Varying a minibinder against an AraC effector-binding domain

The target is an AraC effector-binding domain-containing protein from Microbacterium, possibly just one domain of it.

Its sequence is: MSALEISEKPLPYVRLATLTEKVDTQPEVAAVVGPLFDRVADALLASGATPGLPIAEYDMDRHGVRITVGFTYDGPAIDGLVIVELPAVESAFTATHHGSMATIDDSWGAVNAAITERGAAAVGPCREVYLQSESEDQADWITELQQPVSAS

Our first parent sequence is an 87-residue minibinder: MDEELIKEIAEEFLRIVEEHLGSTKKKREALEKLMDKVLKKGFSKEEVLEYLDYAFDRAWDEIDPNLTQALLRVRGIVQEIVAKYYQ

Predicted complex (target, then binder):
């Protein structure tokens, strides 16, 4: 298995149509994210919009995880959804995770190790961009991991 | 509450996060060994969870902020181990 390639790059501003849930534990995250995306997609389709690129944001603290999921969206407000604007950031550590979400925590570990190794500091919520997420068995999934950082 | 035990558990949480960053499998293996020692002390489920809560809070206050995601994973794994043991 080749080493995960970790890149440092800016992130653009992104506008999302979203829903948010808070869970108390990490195992609950996996059970919540898929259904949340389904609810946002259904609401977008019901309004006549086509869901854009799916993105999740995870805001973590000692009490749990606030999960915001949505699709890129540049139209008017939609009943039942929240428009969220993710700010542009000057620097983030990123990596591309191939395959099942069951192993994504190992990829996040590599990202976090690289942040520390390079003397940077993680700042604010992390993001996952689901570049390809069509198969049910997730074997062909492609997910970009994004952790905004500041210089040490 | 046994303060030294809380401190020992917290120190093990920190060590496991740092030594096994990037491997959920190795973190789980190390946590199973730790919890085997803790659970053999004969605590009730409620007592163990209280010890783990205090130990987690101590570890959170001391951990490198870049590693808080991994520490949350550790908490999730130990909660699973406790649930299985007392089911």
């Amino acid at each position: 298995m080749s080493a995960l390639e970790i890149s440092e790059k800016p992130l653009p501003y992104v506008r999302l149509a979203t829903l948010t849930e808070k869970v108390d534990t990490q195992p609950e995250v996996a059970a919540v994210v898929g259904p949340l995306f389904d609810r946002v997609a259904d609401a977008l389709l019901a309004s006549g919009a086509t869901p854009g690129l799916p993105i999740a944001e995870y805001d973590m603290d000692r009490h749990g995880v606030r999960i915001t999921v949505g699709f890129t969206y540049d139209g008017p407000a939609i009943d039942g959804l929240v428009i969220v604007e993710l700010p542009a950031v000057e620097s983030a550590f990123t990596a591309t995770h191939h395959g099942s979400m069951a192993t994504i925590d190992d990829s996040w570990g590599a990202v976090n190790a690289a942040i520390t190794e390079r003397g940077a500091a993680a700042v604010g919520p992390c993001r996952e961009v689901y570049l390809q997420s069509e198969s049910e068995d997730q074997a062909d999934w492609i997910t970009e991991l994004q952790q905004p950082v500041s210089a040490s | 509450m046994d303060e030294e035990l809380i401190k020992e558990i917290a120190e093990e949480f920190l060590r496991i996060v740092e030594e096994h960053l990037g491997s959920t499998k190795k973190k789980r293996e190390a946590l199973e060994k730790l919890m085997d020692k803790v659970l053999k002390k004969g605590f009730s489920k409620e007592e163990v969870l209280e010890y783990l809560d205090y130990a987690f809070d101590r570890a959170w206050d001391e951990i490198d902020p870049n590693l808080t995601q991994a520490l949350l994973r550790v908490r999730g794994i130990v909660q699973e181990i406790v649930a299985k043991y007392y089911q």

The site on the target spans D24 to P27, a strand-and-loop segment from M60 to V65, helical residues from D105 to T116, and a loop from A120 to A122. Every structure and binding outcome here is a prediction from a modelled interface, with nothing measured. Each round makes one or two swaps in the parent sequence, the best design so far, which only an improvement replaces.

1. What would you expect from G to E at position 22, in a binder loop, plus R to K at position 75, in helix 4? Expect much weaker binding. Glutamate finds no steady partner, and lysine loses arginine's hydrogen bonds to the backbone of target D24 and R62. Binder L21 also loses its packing and Q69 its hydrogen bond, despite new contacts elsewhere. Neither swap can be blamed alone.

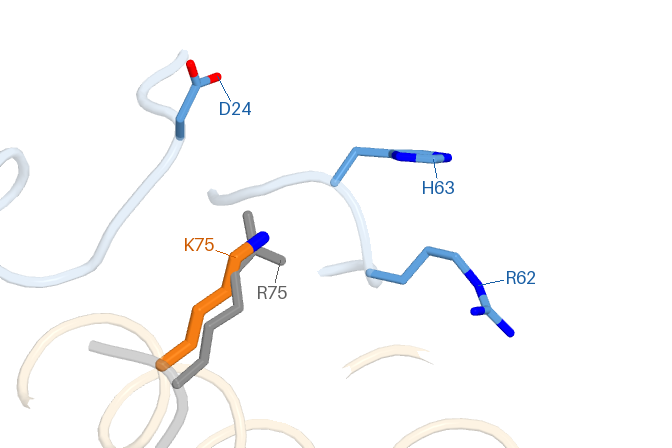
R to K at position 75 near D24, R62 and H63, with the old side chain gray, the new orange and target residues blue. These views use one predicted model apiece and draw its polar contacts as dashes; some don't hold up in repeat predictions, and the text doesn't count them.

2. Would skipping L to Y at position 21 mean missing a better binder? No, predicted binding falls sharply. This loop leucine rests against target G109 and A113, whereas tyrosine keeps only A113. Binder T24 and R75 each lose a hydrogen bond too, suggesting that the ring shifts the binder.

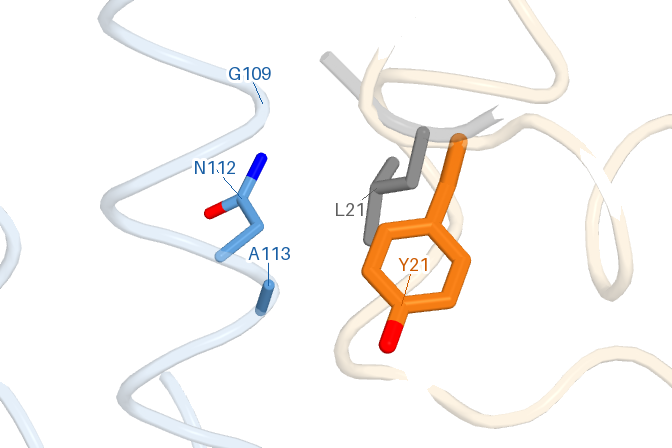
L to Y at position 21, with target G109, N112 and A113.

3. Could L to F at position 72, in helix 4, strengthen binding? No, predicted binding stays about level. The ring keeps target Q26 and M60 and reaches G64 and V65. Meanwhile binder D57 gains a hydrogen bond to target R62 and binder R75 loses one, so the changes may cancel.

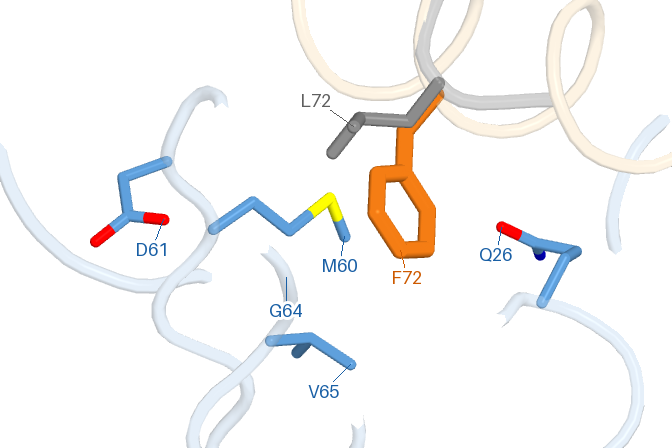
L to F at position 72, with target Q26, M60, G64 and V65.

4. Would you expect R to L at position 73, in helix 4, to help the binder engage? Yes, it is predicted to help. Leucine gives up the salt bridge to target D105 but still lies against it, and adds contact with Q26. Snug packing may matter more here than charge. The swap enters the parent sequence.

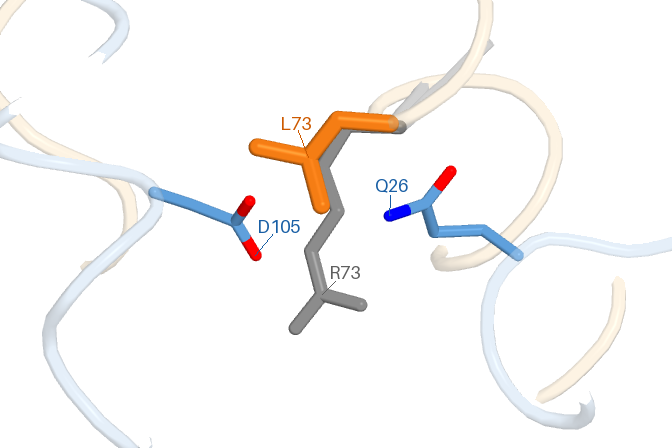
R to L at position 73, with target Q26 and D105.

5. What would you expect from F to W at position 56, in helix 3? Expect roughly unchanged binding. Phenylalanine leans on target R62, while tryptophan instead hydrogen-bonds to its backbone, apparently an even trade.

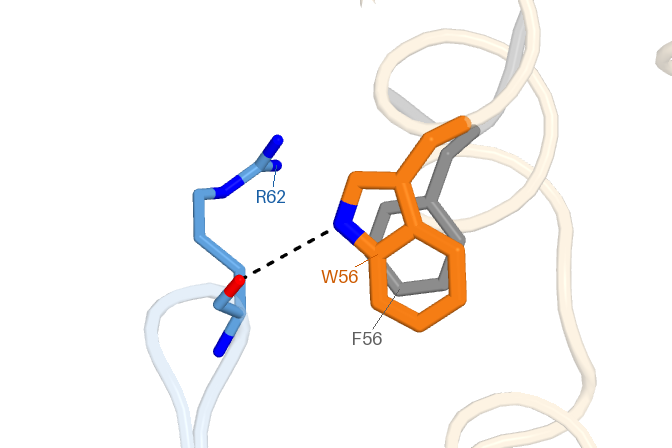
F to W at position 56, with target R62.

6. If we left out S to K at position 23, would we miss a better binder? No, predicted binding declines. Both side chains only graze target D106 from this loop, and lysine forms no salt bridge. The contacts do not explain the loss.

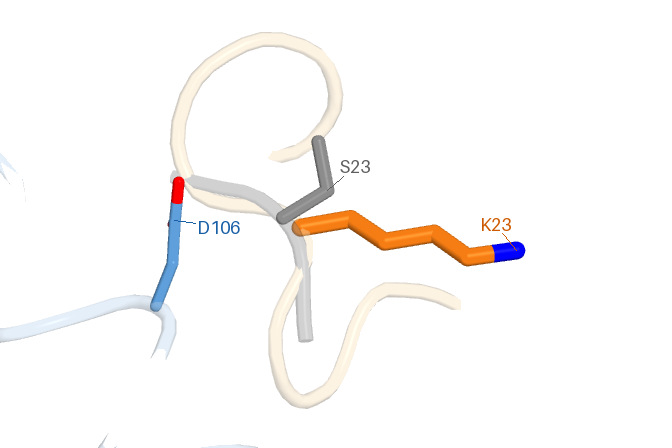
S to K at position 23, with target D106.

7. Could Q to V at position 69 and Q to Y at position 79, both in helix 4, boost binding? No, predicted binding drops steeply. In the parent sequence, Q69 sits against target M60 and W108 and hydrogen-bonds to N112, while binder Q79 brushes target T25. Valine's side chain cannot make that bond, but the variant has no reliable placement, so the cause is uncertain.

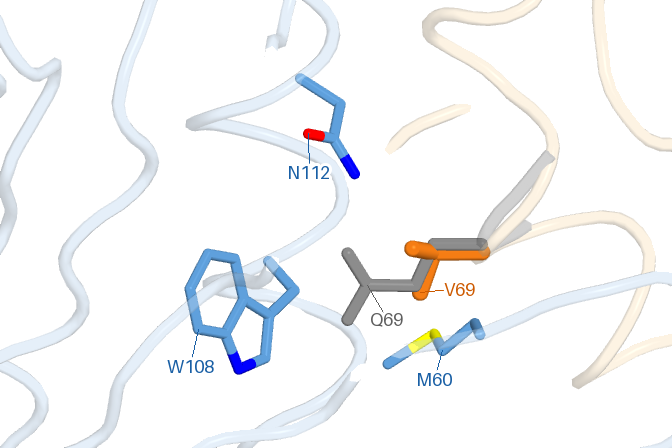
Q to V at position 69, with target M60, W108 and N112.

8. Should W to E at position 60, in helix 3, and N to F at position 66, in the following loop, help engagement? No, they are predicted to hinder it greatly. Tryptophan covers target D61 and R62, and asparagine hydrogen-bonds to target T116 and the backbone of A120 and A122. Neither replacement seems suited to those jobs, though the modelled complex is too uncertain to show new contacts.

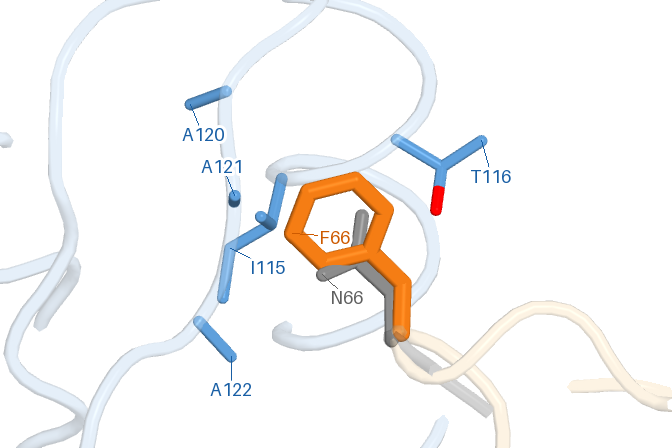
N to F at position 66, laid onto the parent sequence's pose, with target I115, T116 and A120 to A122.

9. What should follow from L to F at position 73? Expect weaker binding. Phenylalanine meets target Q26 and D105 just as leucine does. The rigid ring may fit less comfortably, but the contacts give no reason.

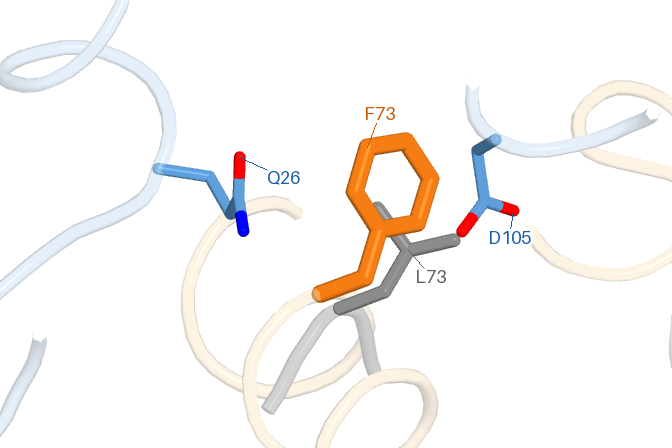
L to F at position 73, with target Q26 and D105.

10. Would dropping Q to L at position 69 cost us a better binder? No, predicted binding is far weaker. Leucine preserves the packing against target M60 and W108 but loses the hydrogen bond to N112. This position seems to need a polar tip as well.

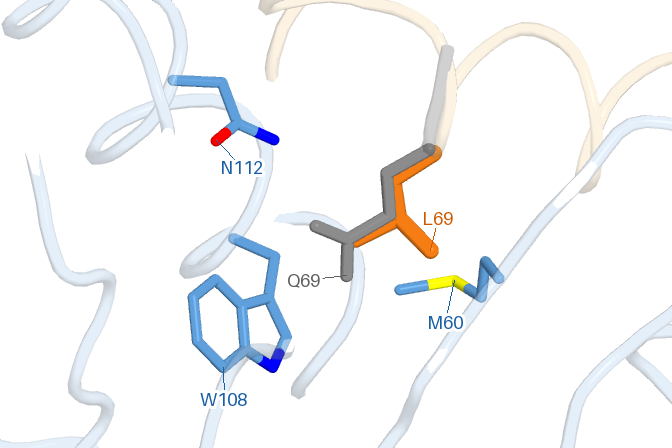
Q to L at position 69, with target M60, W108 and N112.

11. Could D to K at position 57, in helix 3, raise affinity? No, computed binding weakens. Aspartate forms a salt bridge with target R62. Lysine still touches that arginine, but puts like charges together, which probably explains the decline.

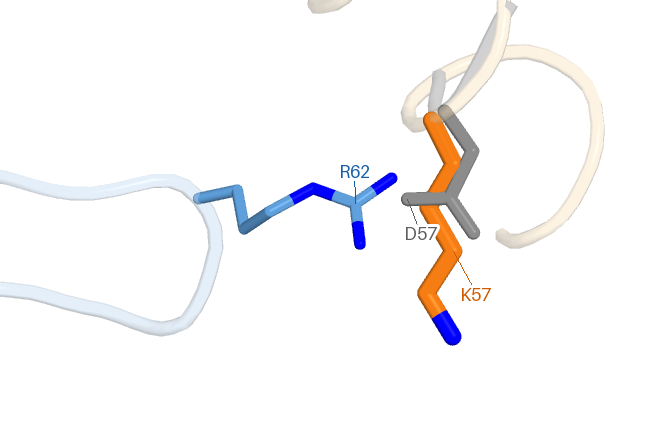
D to K at position 57, with target R62.

12. Would you expect G to H at position 76, in helix 4, to help? No, it is expected to hinder engagement. Glycine lies just within reach of target Q26 and P27, while histidine only skims T25. Room may be limited, although such faint contacts settle little.

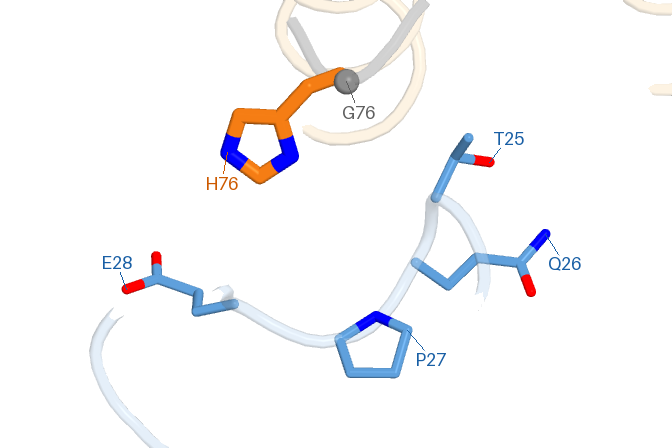
G to H at position 76, with target T25 to E28.

13. What would you expect from F to W at position 56 together with Q to M at position 79? Expect about the same binding. Tryptophan again exchanges packing on target R62 for a bond to its backbone, and methionine, like glutamine, hardly reaches target T25.

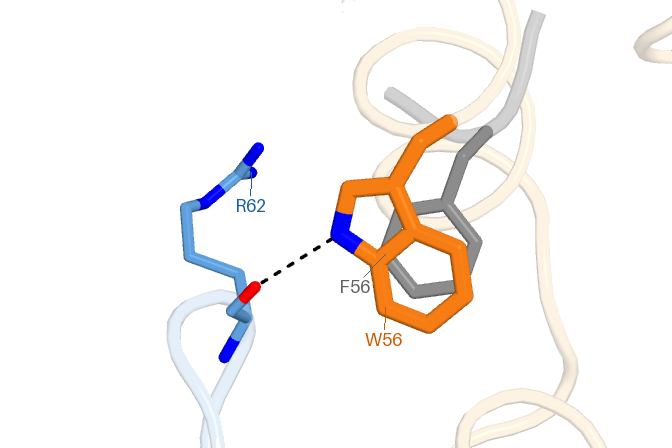
F to W at position 56, with target R62.

14. Would passing over Q to R at position 69 mean missing a better binder? No, predicted binding is about equal. Arginine stays against target M60 and W108 and replaces the N112 hydrogen bond with a salt bridge to D105. Unlike leucine, it finds a polar partner, which may be why it is tolerated.

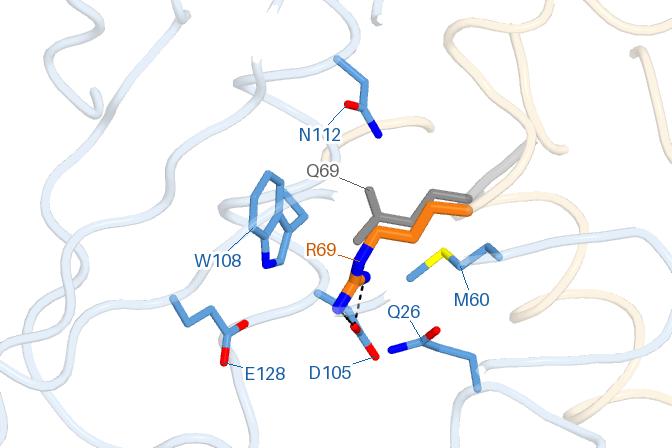
Q to R at position 69, with target M60, D105, W108 and N112.

15. Could L to I at position 21 tighten binding? No, predicted binding is much weaker. Leucine rests on target A113, whereas isoleucine scarcely meets A113 or G109. The two are the same size, so branching nearer the backbone probably spoils the fit.

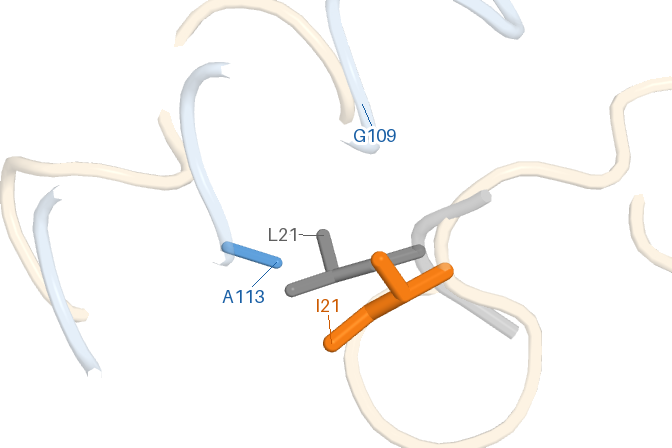
L to I at position 21, with target G109 and A113.

16. Should G to V at position 22 with L to F at position 72 help the binder engage? Yes, predicted binding improves. Where glycine only brushes target D106, valine settles against A110. At position 72, the ring extends contact from target M60 to T25, Q26, G64 and V65. Phenylalanine alone makes little difference in round 3, but in a different parent sequence, so the credit stays with the pair. Both swaps carry forward.

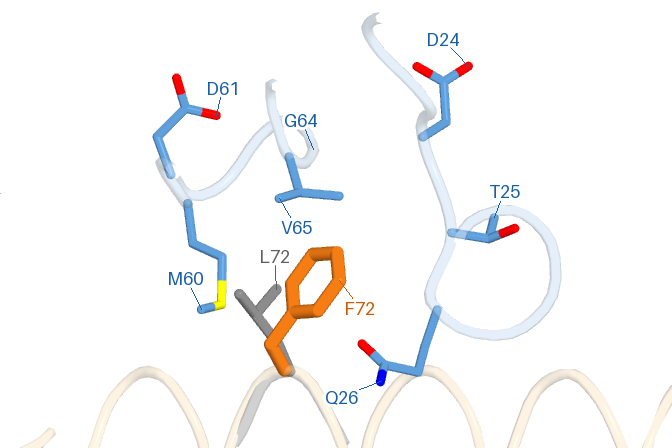
L to F at position 72, with target T25, Q26, M60, G64 and V65.

17. What would you expect from N to A at position 66 plus L to N at position 73? Expect far weaker binding. Alanine loses the hydrogen bonds to target T116, A120 and A122, while the new asparagine leaves target D105 to touch and hydrogen-bond with Q26. The lost bonds are a plausible cause, but either swap could contribute.

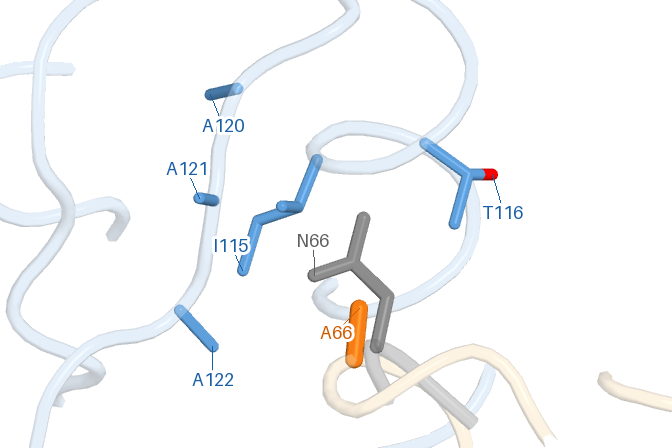
N to A at position 66, with target I115, T116 and A120 to A122.

18. If we set aside F to Y at position 56, would we miss a better binder? Yes, it is predicted to bind better. Tyrosine both lies against target R62 and hydrogen-bonds to its backbone, apparently combining what phenylalanine and tryptophan offer separately. It joins the parent sequence.

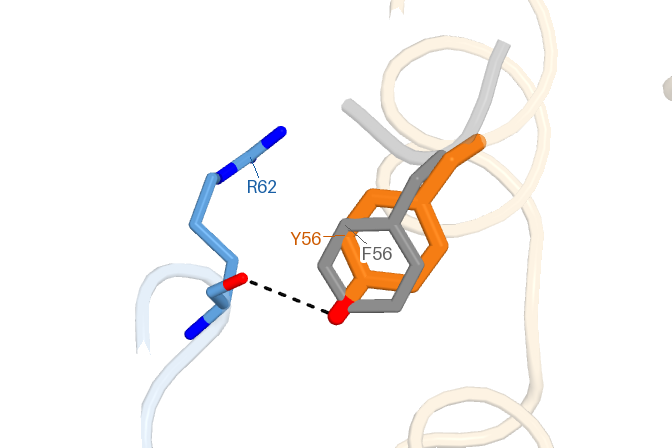
F to Y at position 56, with target R62.

19. Could L to F at position 67, in a loop, and F to E at position 72 boost binding? No, modelled binding decreases. Binder F67 rests on target T116, which leucine only grazes. Glutamate bonds to the backbone of target Q26 but keeps only V65 from the former ring's broad packing, and binder Y56 loses its hydrogen bond. Lost packing may outweigh the gains, though the swaps are not tested apart.

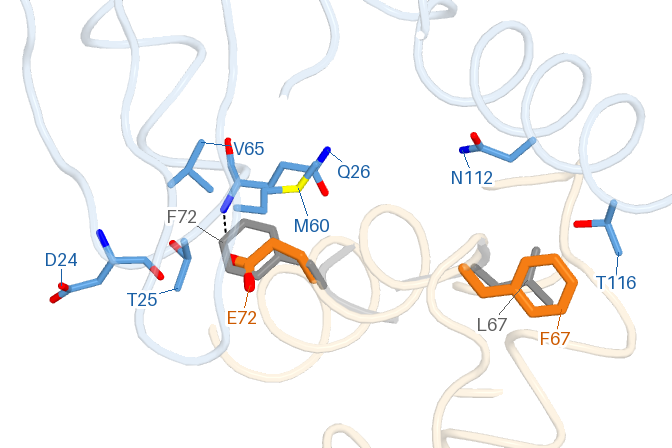
L to F at position 67 and F to E at position 72, with target Q26, M60, V65 and T116.

The best design comes from round 18 and is predicted to bind far better than the start. It carries G to V at position 22, F to Y at position 56, L to F at position 72 and R to L at position 73.

Its sequence is: MDEELIKEIAEEFLRIVEEHLVSTKKKREALEKLMDKVLKKGFSKEEVLEYLDYAYDRAWDEIDPNLTQALFLVRGIVQEIVAKYYQ

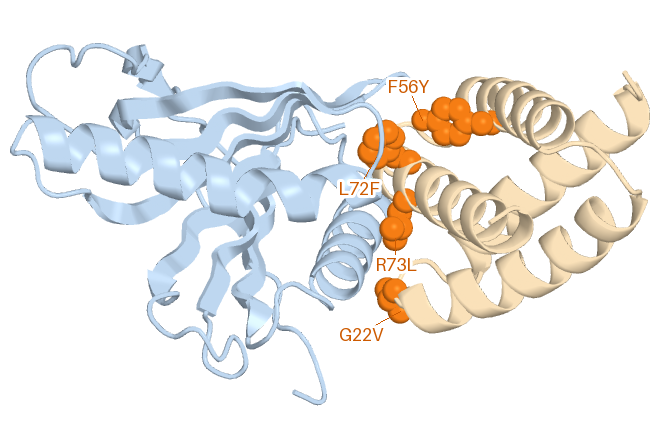
The final complex, with the target pale blue, the binder pale orange and side chains that differ from the start as orange spheres.

So what does this target want? Along the target helix, the predictions favor leucine at binder position 21 against G109 and A113, with binder T24 hydrogen-bonding to target D106. Around target R62, they favor a ring that both packs and bonds at position 56 and an acid at 57, alongside binder W60 and D61. Position 69 does best with a side chain that packs and ends in a polar group, and position 73 with leucine. Nonpolar valine at 22 and phenylalanine at 72 are favored as a pair.

The predictions also favor keeping binder N66 and R75, which bond to the target's backbone, though that evidence comes from paired swaps. They count against tyrosine or isoleucine at binder position 21, lysine at 23 or 57, a purely nonpolar side chain at 69, phenylalanine at 73 and histidine at 76.